# Reshaping a nanobody against a DNA ligase BRCT domain

The surface covered by this nanobody is a patch of helices and adjoining loops, with hydrophobic side chains lying beside charged ones. It belongs to the BRCT domain of DNA ligase from *Lawsonia intracellularis*.

Target sequence: TTKGFFTGKKLLFTGTLERPRAEMKRLAEEAGAIVMTGISHKLDYVIAGKNPGSKLNKAQELHISILDEPTFLQKLLIVL

Starting nanobody (VHH): DVQLVESGGGLVQAGGSLRLSCAASGFTFSDYIMYWGRQAPGKGREWVSGILDDGSATAYASSVKGRFTISRDNAKNTLYLQMNNLKPEDTALYYCARAAGAGYYGPRFRPAHWGQGTQVTVSS

Computed backbone of the complex, before any changes:
Amino acid sequence: TTKGFFTGKKLLFTGTLERPRAEMKRLAEEAGAIVMTGISHKLDYVIAGKNPGSKLNKAQELHISILDEPTFLQKLLIVL
Amino acid sequence: DVQLVESGGGLVQAGGSLRLSCAASGFTFSDYIMYWGRQAPGKGREWVSGILDDGSATAYASSVKGRFTISRDNAKNTLYLQMNNLKPEDTALYYCARAAGAGYYGPRFRPAHWGQGTQVTVSS
Repeated sequence: TTKGFFTGKKLLFTGTLERPRAEMKRLAEEAGAIVMTGISHKLDYVIAGKNPGSKLNKAQELHISILDEPTFLQKLLIVL
Repeated sequence: DVQLVESGGGLVQAGGSLRLSCAASGFTFSDYIMYWGRQAPGKGREWVSGILDDGSATAYASSVKGRFTISRDNAKNTLYLQMNNLKPEDTALYYCARAAGAGYYGPRFRPAHWGQGTQVTVSS
């Protein structure tokens, strides 16, 4: 079974992204990620665009890893 | 029906270069992440490189990084792999592959989404 970097990971998108949010969700889910709708300690990554607001602050308080959009897209391509 | 047709392989001496092409049809090429993979004799399939749907990001296996360059031309529905400084260990059947579509397959490197391949043989 082939795995990507995000296979099985729980992700949240926040802020304004260059790509449409629906497209980003589709790419993440096709890579085997679980896209969540709210901030919680269960998240593996927050993908933060511009002006992410209070969700970024809460992610930092919960010590959740934060990636920007370019980094997310590059890691999306990795096959392990 | 999805079709991927690789070309550009051949016999080349170590240190040489080849450029592979993959002609895609039967789907909207510009909507999909694309991969190159390879299979050496007696070994399993190995991911080589990937490229986003719009070409804005690329990734490479450590064994080829710095030597191989993936690219795409969405107007021509064609994927490319420029291979420089080839080594005998690069000898393999090279395949292009389409990432799985939404709701049908996961992000997997599978035969159902890859071509028949083009042989690259690097002599010492």

Every complex described here is a computed model, and every outcome is a prediction rather than a measurement. Residues are numbered sequentially along each chain, not by an antibody scheme.

At the start, binder I33 in CDR1 and L52 and A59 in CDR2 gather around target L77, with L52 also reaching target L73. Binder Y35 and framework W47 rest against target V79, and W47 also meets target I78. Binder D53 and D54 both form salt bridges with target R19. Each step alters the parent sequence, meaning the best design so far.

## 1. I51T and L52P

What happens when CDR2 takes I51T and L52P together?

The prediction is a large loss. Binder I51 only grazes target L77, while L52 nestles against target L73 and L77. The variant cannot be placed reliably. Proline may remove hydrophobic contact and distort the loop, but the two changes are not separated here.

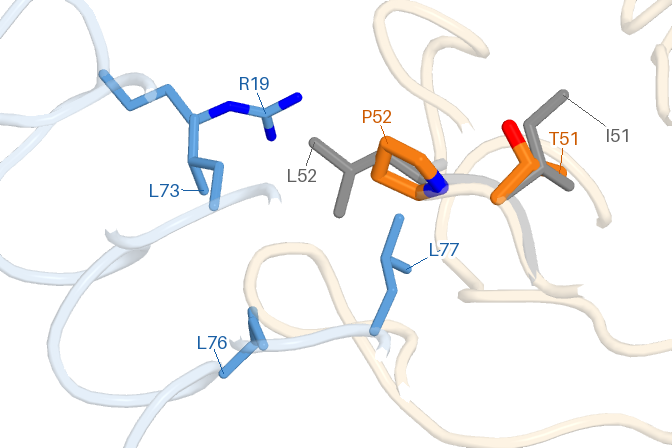
L52P and I51T overlaid on the parent pose near target R19, L73, L76 and L77, with old side chains gray, new ones orange and target residues blue. Only one of the repeated predictions is pictured each time, with dashes for its possible hydrogen bonds; only those that persist from model to model count as bonds in the text.

## 2. L52D and G106H

How does L52D in CDR2 fare alongside G106H in CDR3?

The pair comes out behind in the prediction, with no dependable pose. Binder G106 has no consistent target contact in the parent, whereas L52 lies against target L73 and L77. A charge facing those leucines is the likelier cause, though histidine may contribute.

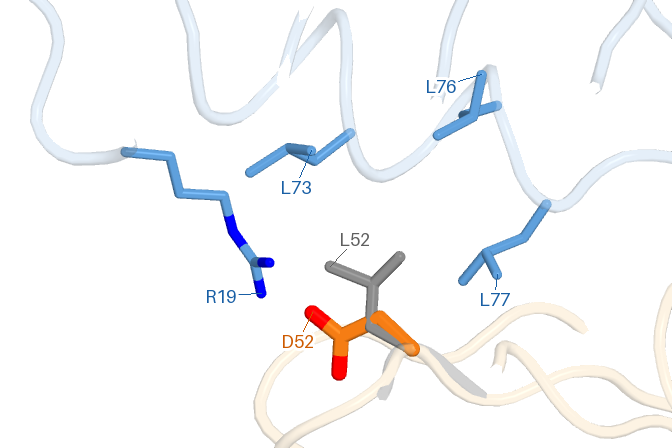
L52D overlaid on the parent pose, with target R19, L73, L76 and L77.

## 3. I51Y

What does I51Y do by itself in CDR2?

It ranks far worse. Binder I51 scarcely reaches target L77, and the tyrosine variant has no trustworthy placement, so contacts do not explain the result. Since both replacements at this position accompany losses, isoleucine may support the loop's shape.

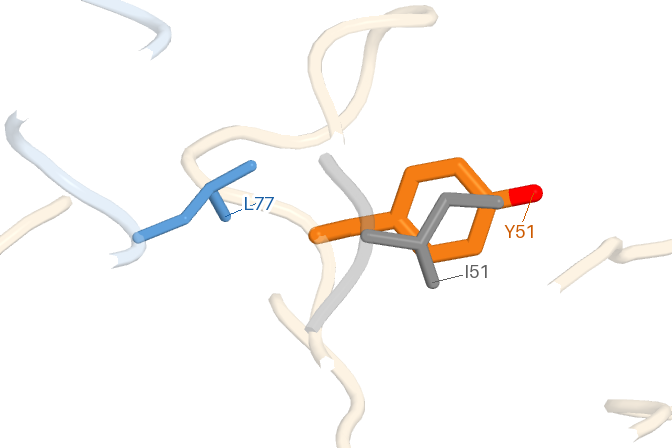
I51Y overlaid on the parent pose beside target L77.

## 4. I33T and S56R

Where do I33T in CDR1 and S56R in CDR2 leave the design?

It ranks about level, and the parent sequence stays. Threonine only brushes target L77, where isoleucine sat snugly. Binder S56 skims target R19, and the arginine finds no lasting partner. Binder A57 gains contact with target L73, perhaps offsetting what is lost.

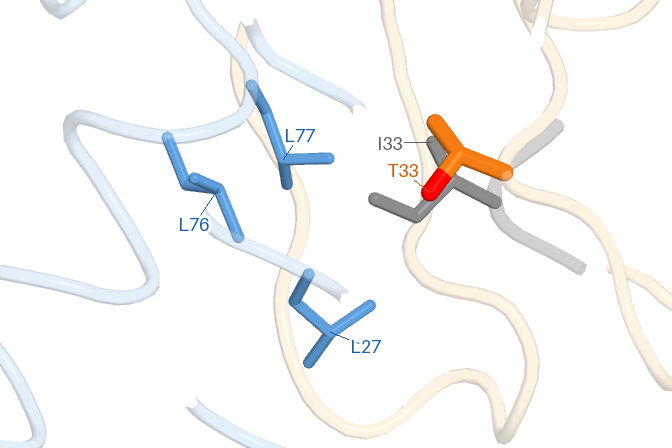
I33T with target L27, L76 and L77.

## 5. A59L

What follows from A59L in CDR2?

The variant is inferior by the score. Binder A59 fits against target L77, but with leucine the model settles on no reliable arrangement. A bulky, branched side chain may fit poorly here, even beside a hydrophobic partner.

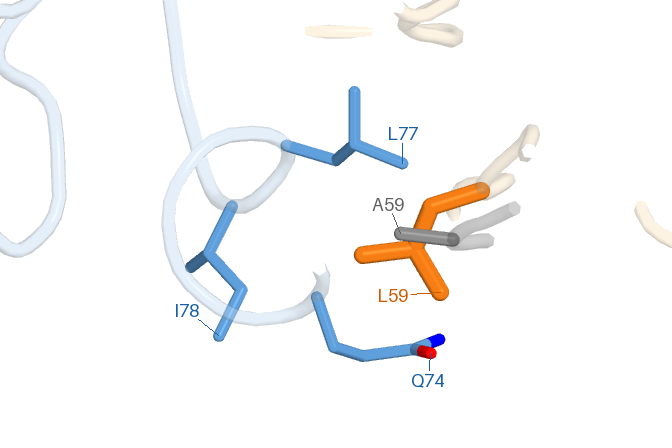
A59L with target Q74, L77 and I78.

## 6. D54R and F109G

How do D54R in CDR2 and F109G in CDR3 affect the ranking?

They bring a predicted gain, and both enter the parent sequence. Binder position 54 trades its salt bridge with target R19 for one with target E23, while lying against R19 despite their shared charge. Binder F109 only grazed target T2, whereas glycine makes a backbone hydrogen bond to it.

Elsewhere, binder D31 meets target R26, and binder Y32 and A99 meet target E30, although W47 leaves target I78. The wider grip on the charged helix may explain the gain, but neither change can take sole credit.

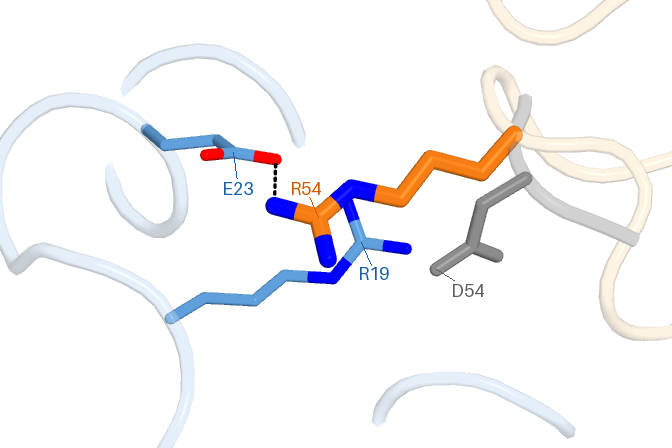
D54R with target R19 and E23.

## 7. R54Y and R110S

What comes of pairing R54Y in CDR2 with R110S in CDR3?

The design ranks worse. Tyrosine keeps neither of arginine's contacts with target R19 and E23, and serine loses a faint touch on target T2. The nanobody shifts, gaining contacts with target L73, L77 and I78 while binder D31 and Y32 release target R26 and E30. This suggests that R54 helps hold it against the charged helix.

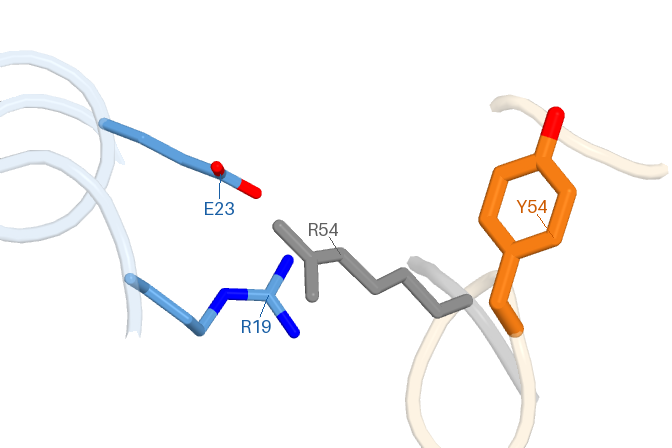
R54Y with target R19 and E23.

## 8. G109Y

How does the design respond to G109Y in CDR3?

A loss is predicted. Glycine's backbone hydrogen bond to target T2 gives way to a glancing contact between tyrosine and target V79. The pose moves, and binder D31 and A99 no longer rest on target R26 and E30. With phenylalanine here before step 6, the pattern suggests that an aromatic ring hinders the favored pose.

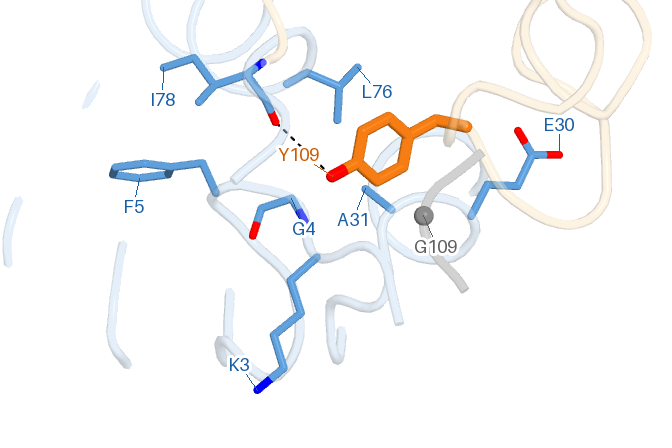
G109Y, with the old binder overlaid on the new pose, near target K3, G4, F5, E30, A31, L76 and I78.

## 9. D53N and Y105S

What is the effect of D53N in CDR2 with Y105S in CDR3?

The variant falls far behind in the prediction and has no dependable pose. In the parent, binder D53 forms salt bridges with target R19 and R26 and lies against target L27, while Y105 leans on target T2. Asparagine keeps roughly the shape but drops the charge, which probably matters, though the lost ring may too.

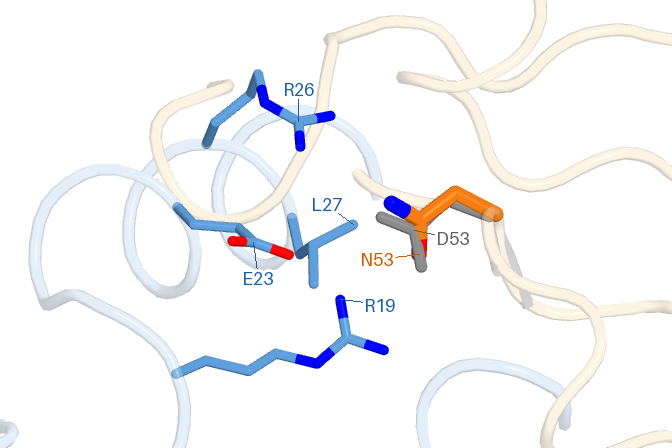
D53N overlaid on the parent pose, with target R19, E23, R26 and L27.

## 10. Y32Q

Where does Y32Q in CDR1 rank?

It roughly ties with the parent sequence and is not adopted. Tyrosine rests against target E30, and glutamine hydrogen-bonds to the same residue. One interaction appears to stand in for the other.

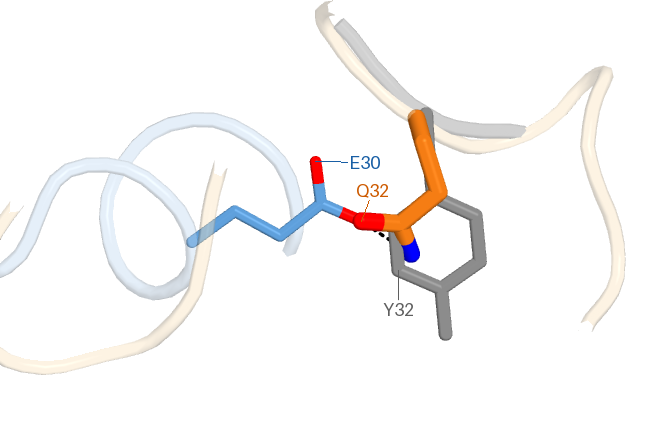
Y32Q with target E30.

## 11. D31T

What happens when CDR1 takes D31T?

It comes out ahead in the prediction and joins the parent sequence. Both residues lie against target R26 and hydrogen-bond to it through the backbone, so those contacts do not explain the gain. Farther off, binder Y35 gains target L77 and W47 regains target I78. Removing a negative charge near target E30 might help the nanobody settle.

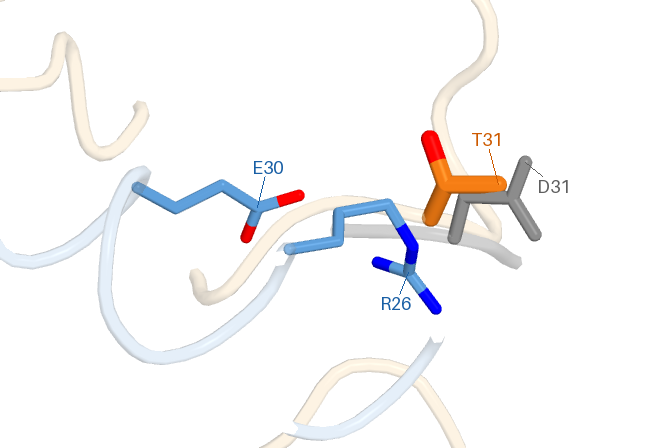
D31T with target R26 and E30.

## 12. L52D and A102L

How does L52D in CDR2 fare alongside A102L in CDR3?

The pair is far inferior by the score. Aspartate forms a salt bridge with target R19 but gives up leucine's contacts with target L73 and L77. Binder position 102 goes from skimming target E29 and G32 to resting on G32, and I33 picks up target L77. Together with step 2, this suggests that the hydrophobic contact at position 52 is hard to replace.

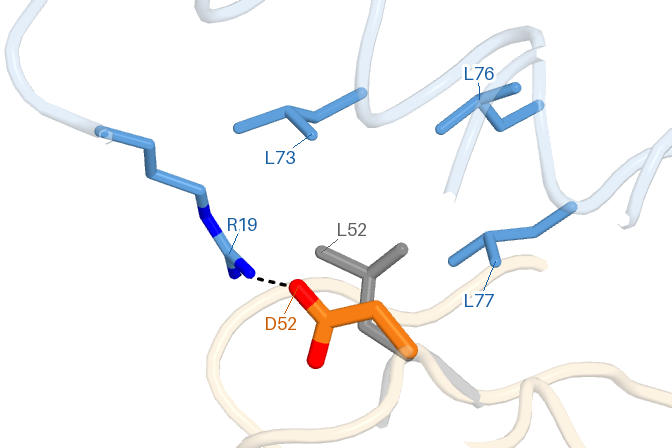
L52D with target R19, L73, L76 and L77.

## 13. D53A and A102S

What follows from D53A in CDR2 with A102S in CDR3?

The result is a large predicted loss, with no reliable placement. Alanine cannot reproduce aspartate's salt bridges to target R19 and R26. Binder A102 only brushes target E29 and G32 in the parent, making D53A the likelier cause.

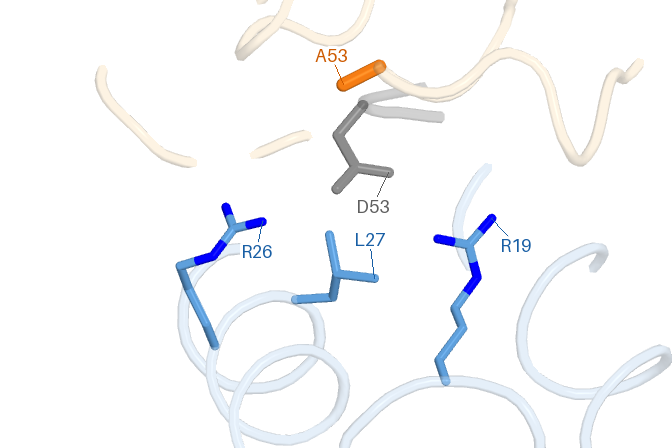
D53A overlaid on the parent pose, with target R19, R26 and L27.

## 14. R54I

What does R54I do by itself in CDR2?

It ranks far worse. Isoleucine loses the salt bridge to target E23 and hardly reaches target R19. The nanobody moves, adding contacts with target L73, L77 and V79, while binder T31 and Y32 part from target R26 and E30. This isolated change supports the idea that arginine anchors the pose.

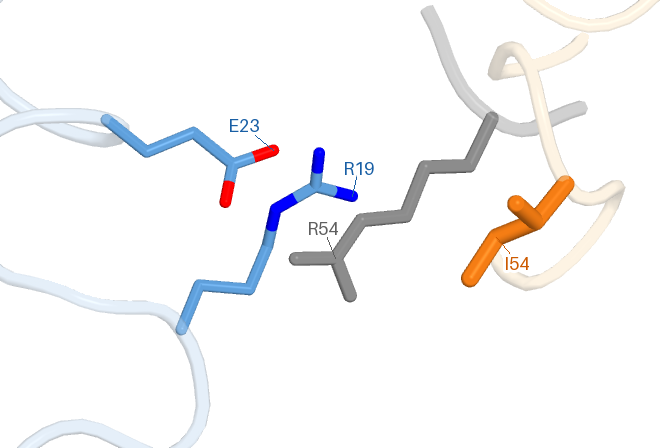
R54I with target R19 and E23.

## 15. D53S

How does the design respond to D53S in CDR2?

It comes out far behind in the prediction, and its placement is uncertain. Serine lacks the charge that pairs with target R19 and R26. All three neutral replacements accompany large losses, suggesting that these bridges outweigh any repulsion between binder D53 and nearby target E23.

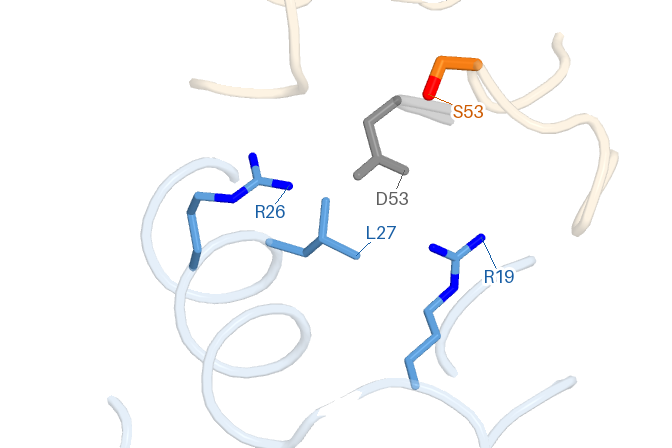
D53S overlaid on the parent pose, with target R19, R26 and L27.

## 16. A59Q

Where does A59Q in CDR2 leave the design?

The ranking is essentially unchanged, so alanine stays. Glutamine keeps the contact with target L77, reaches target I78 and hydrogen-bonds to target Q74. However, binder T58 loses its backbone hydrogen bond to Q74, which may cancel the benefit. Leucine's loss in step 5 therefore seems to reflect shape or polarity more than size.

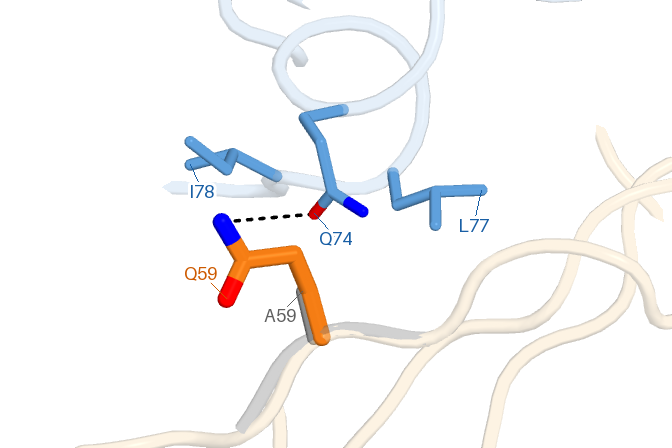
A59Q with target Q74, L77 and I78.

## 17. R54Y and A99D

What comes of pairing R54Y in CDR2 with A99D in CDR3?

A large loss is predicted. Tyrosine forfeits the bridge to target E23 and merely skims target R19. Aspartate loses alanine's contact with target E30, possibly through charge repulsion. In the shifted pose, binder T31, Y32 and I33 no longer rest on target R26, E30 and L27, respectively. New contacts from binder I33, A57 and A102 to target L77, L73 and E30 apparently do not compensate.

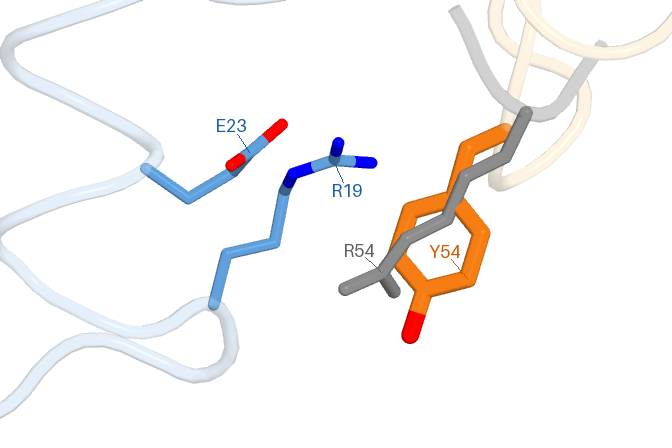
R54Y with target R19 and E23.

## 18. A57V

What is the effect of A57V in CDR2?

It is superior by the score and is kept. Alanine only grazes target Q74 and L77, whereas valine sits against Q74. Binder I33 loses contact with target L76, and Y35 loses both its hydrogen bond to that residue's backbone and its contact with target L77. A closer fit at Q74 may outweigh these losses, though the contacts alone do not settle it.

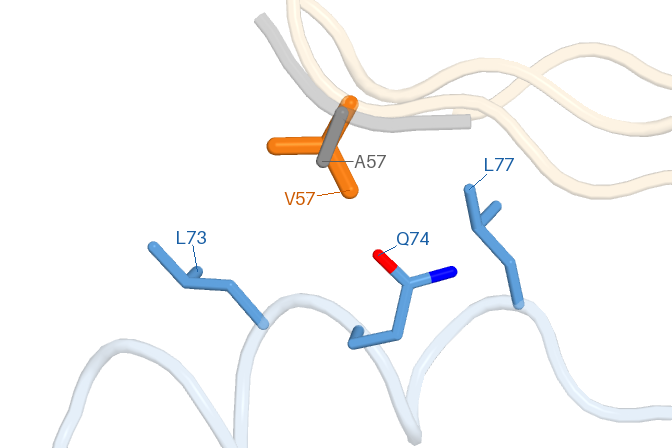
A57V with target L73, Q74 and L77.

## The resulting design

The best design overall carries D31T, D54R, A57V and F109G, and ranks far better than the start in the prediction.

Final sequence: DVQLVESGGGLVQAGGSLRLSCAASGFTFSTYIMYWGRQAPGKGREWVSGILDRGSVTAYASSVKGRFTISRDNAKNTLYLQMNNLKPEDTALYYCARAAGAGYYGPRGRPAHWGQGTQVTVSS

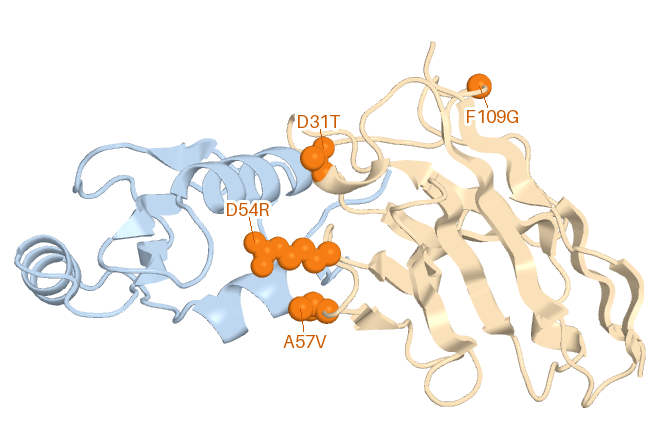
The whole final complex, with the target pale blue, the binder pale orange and side chains that differ from the start as orange spheres.

## What this target wants from a binder

On the charged side, the predictions favor adjacent opposite charges in CDR2: aspartate at 53 for target R19 and R26, and arginine at 54 for target E23. Binder T31 meets target R26 and ranks above aspartate there. Target E30 is held by binder Y32 and A99 and by backbone hydrogen bonds from I33 and G101, with glutamine about as good as tyrosine at 32.

On the hydrophobic side, they favor leucine at binder 52 against target L73, L76 and L77, valine at 57 against target Q74, and alanine or glutamine at 59 against target L77. Isoleucine is preferred at binder 51 despite little direct contact, as is glycine at 109.

The predictions argue against neutralizing binder D53, replacing R54 with isoleucine or tyrosine, putting aspartate or proline at 52, and placing leucine at 59 or tyrosine at 51 or 109. They favor holding both parts of the surface at once, since variants that gain hydrophobic contacts while slipping off the charged helix consistently rank worse.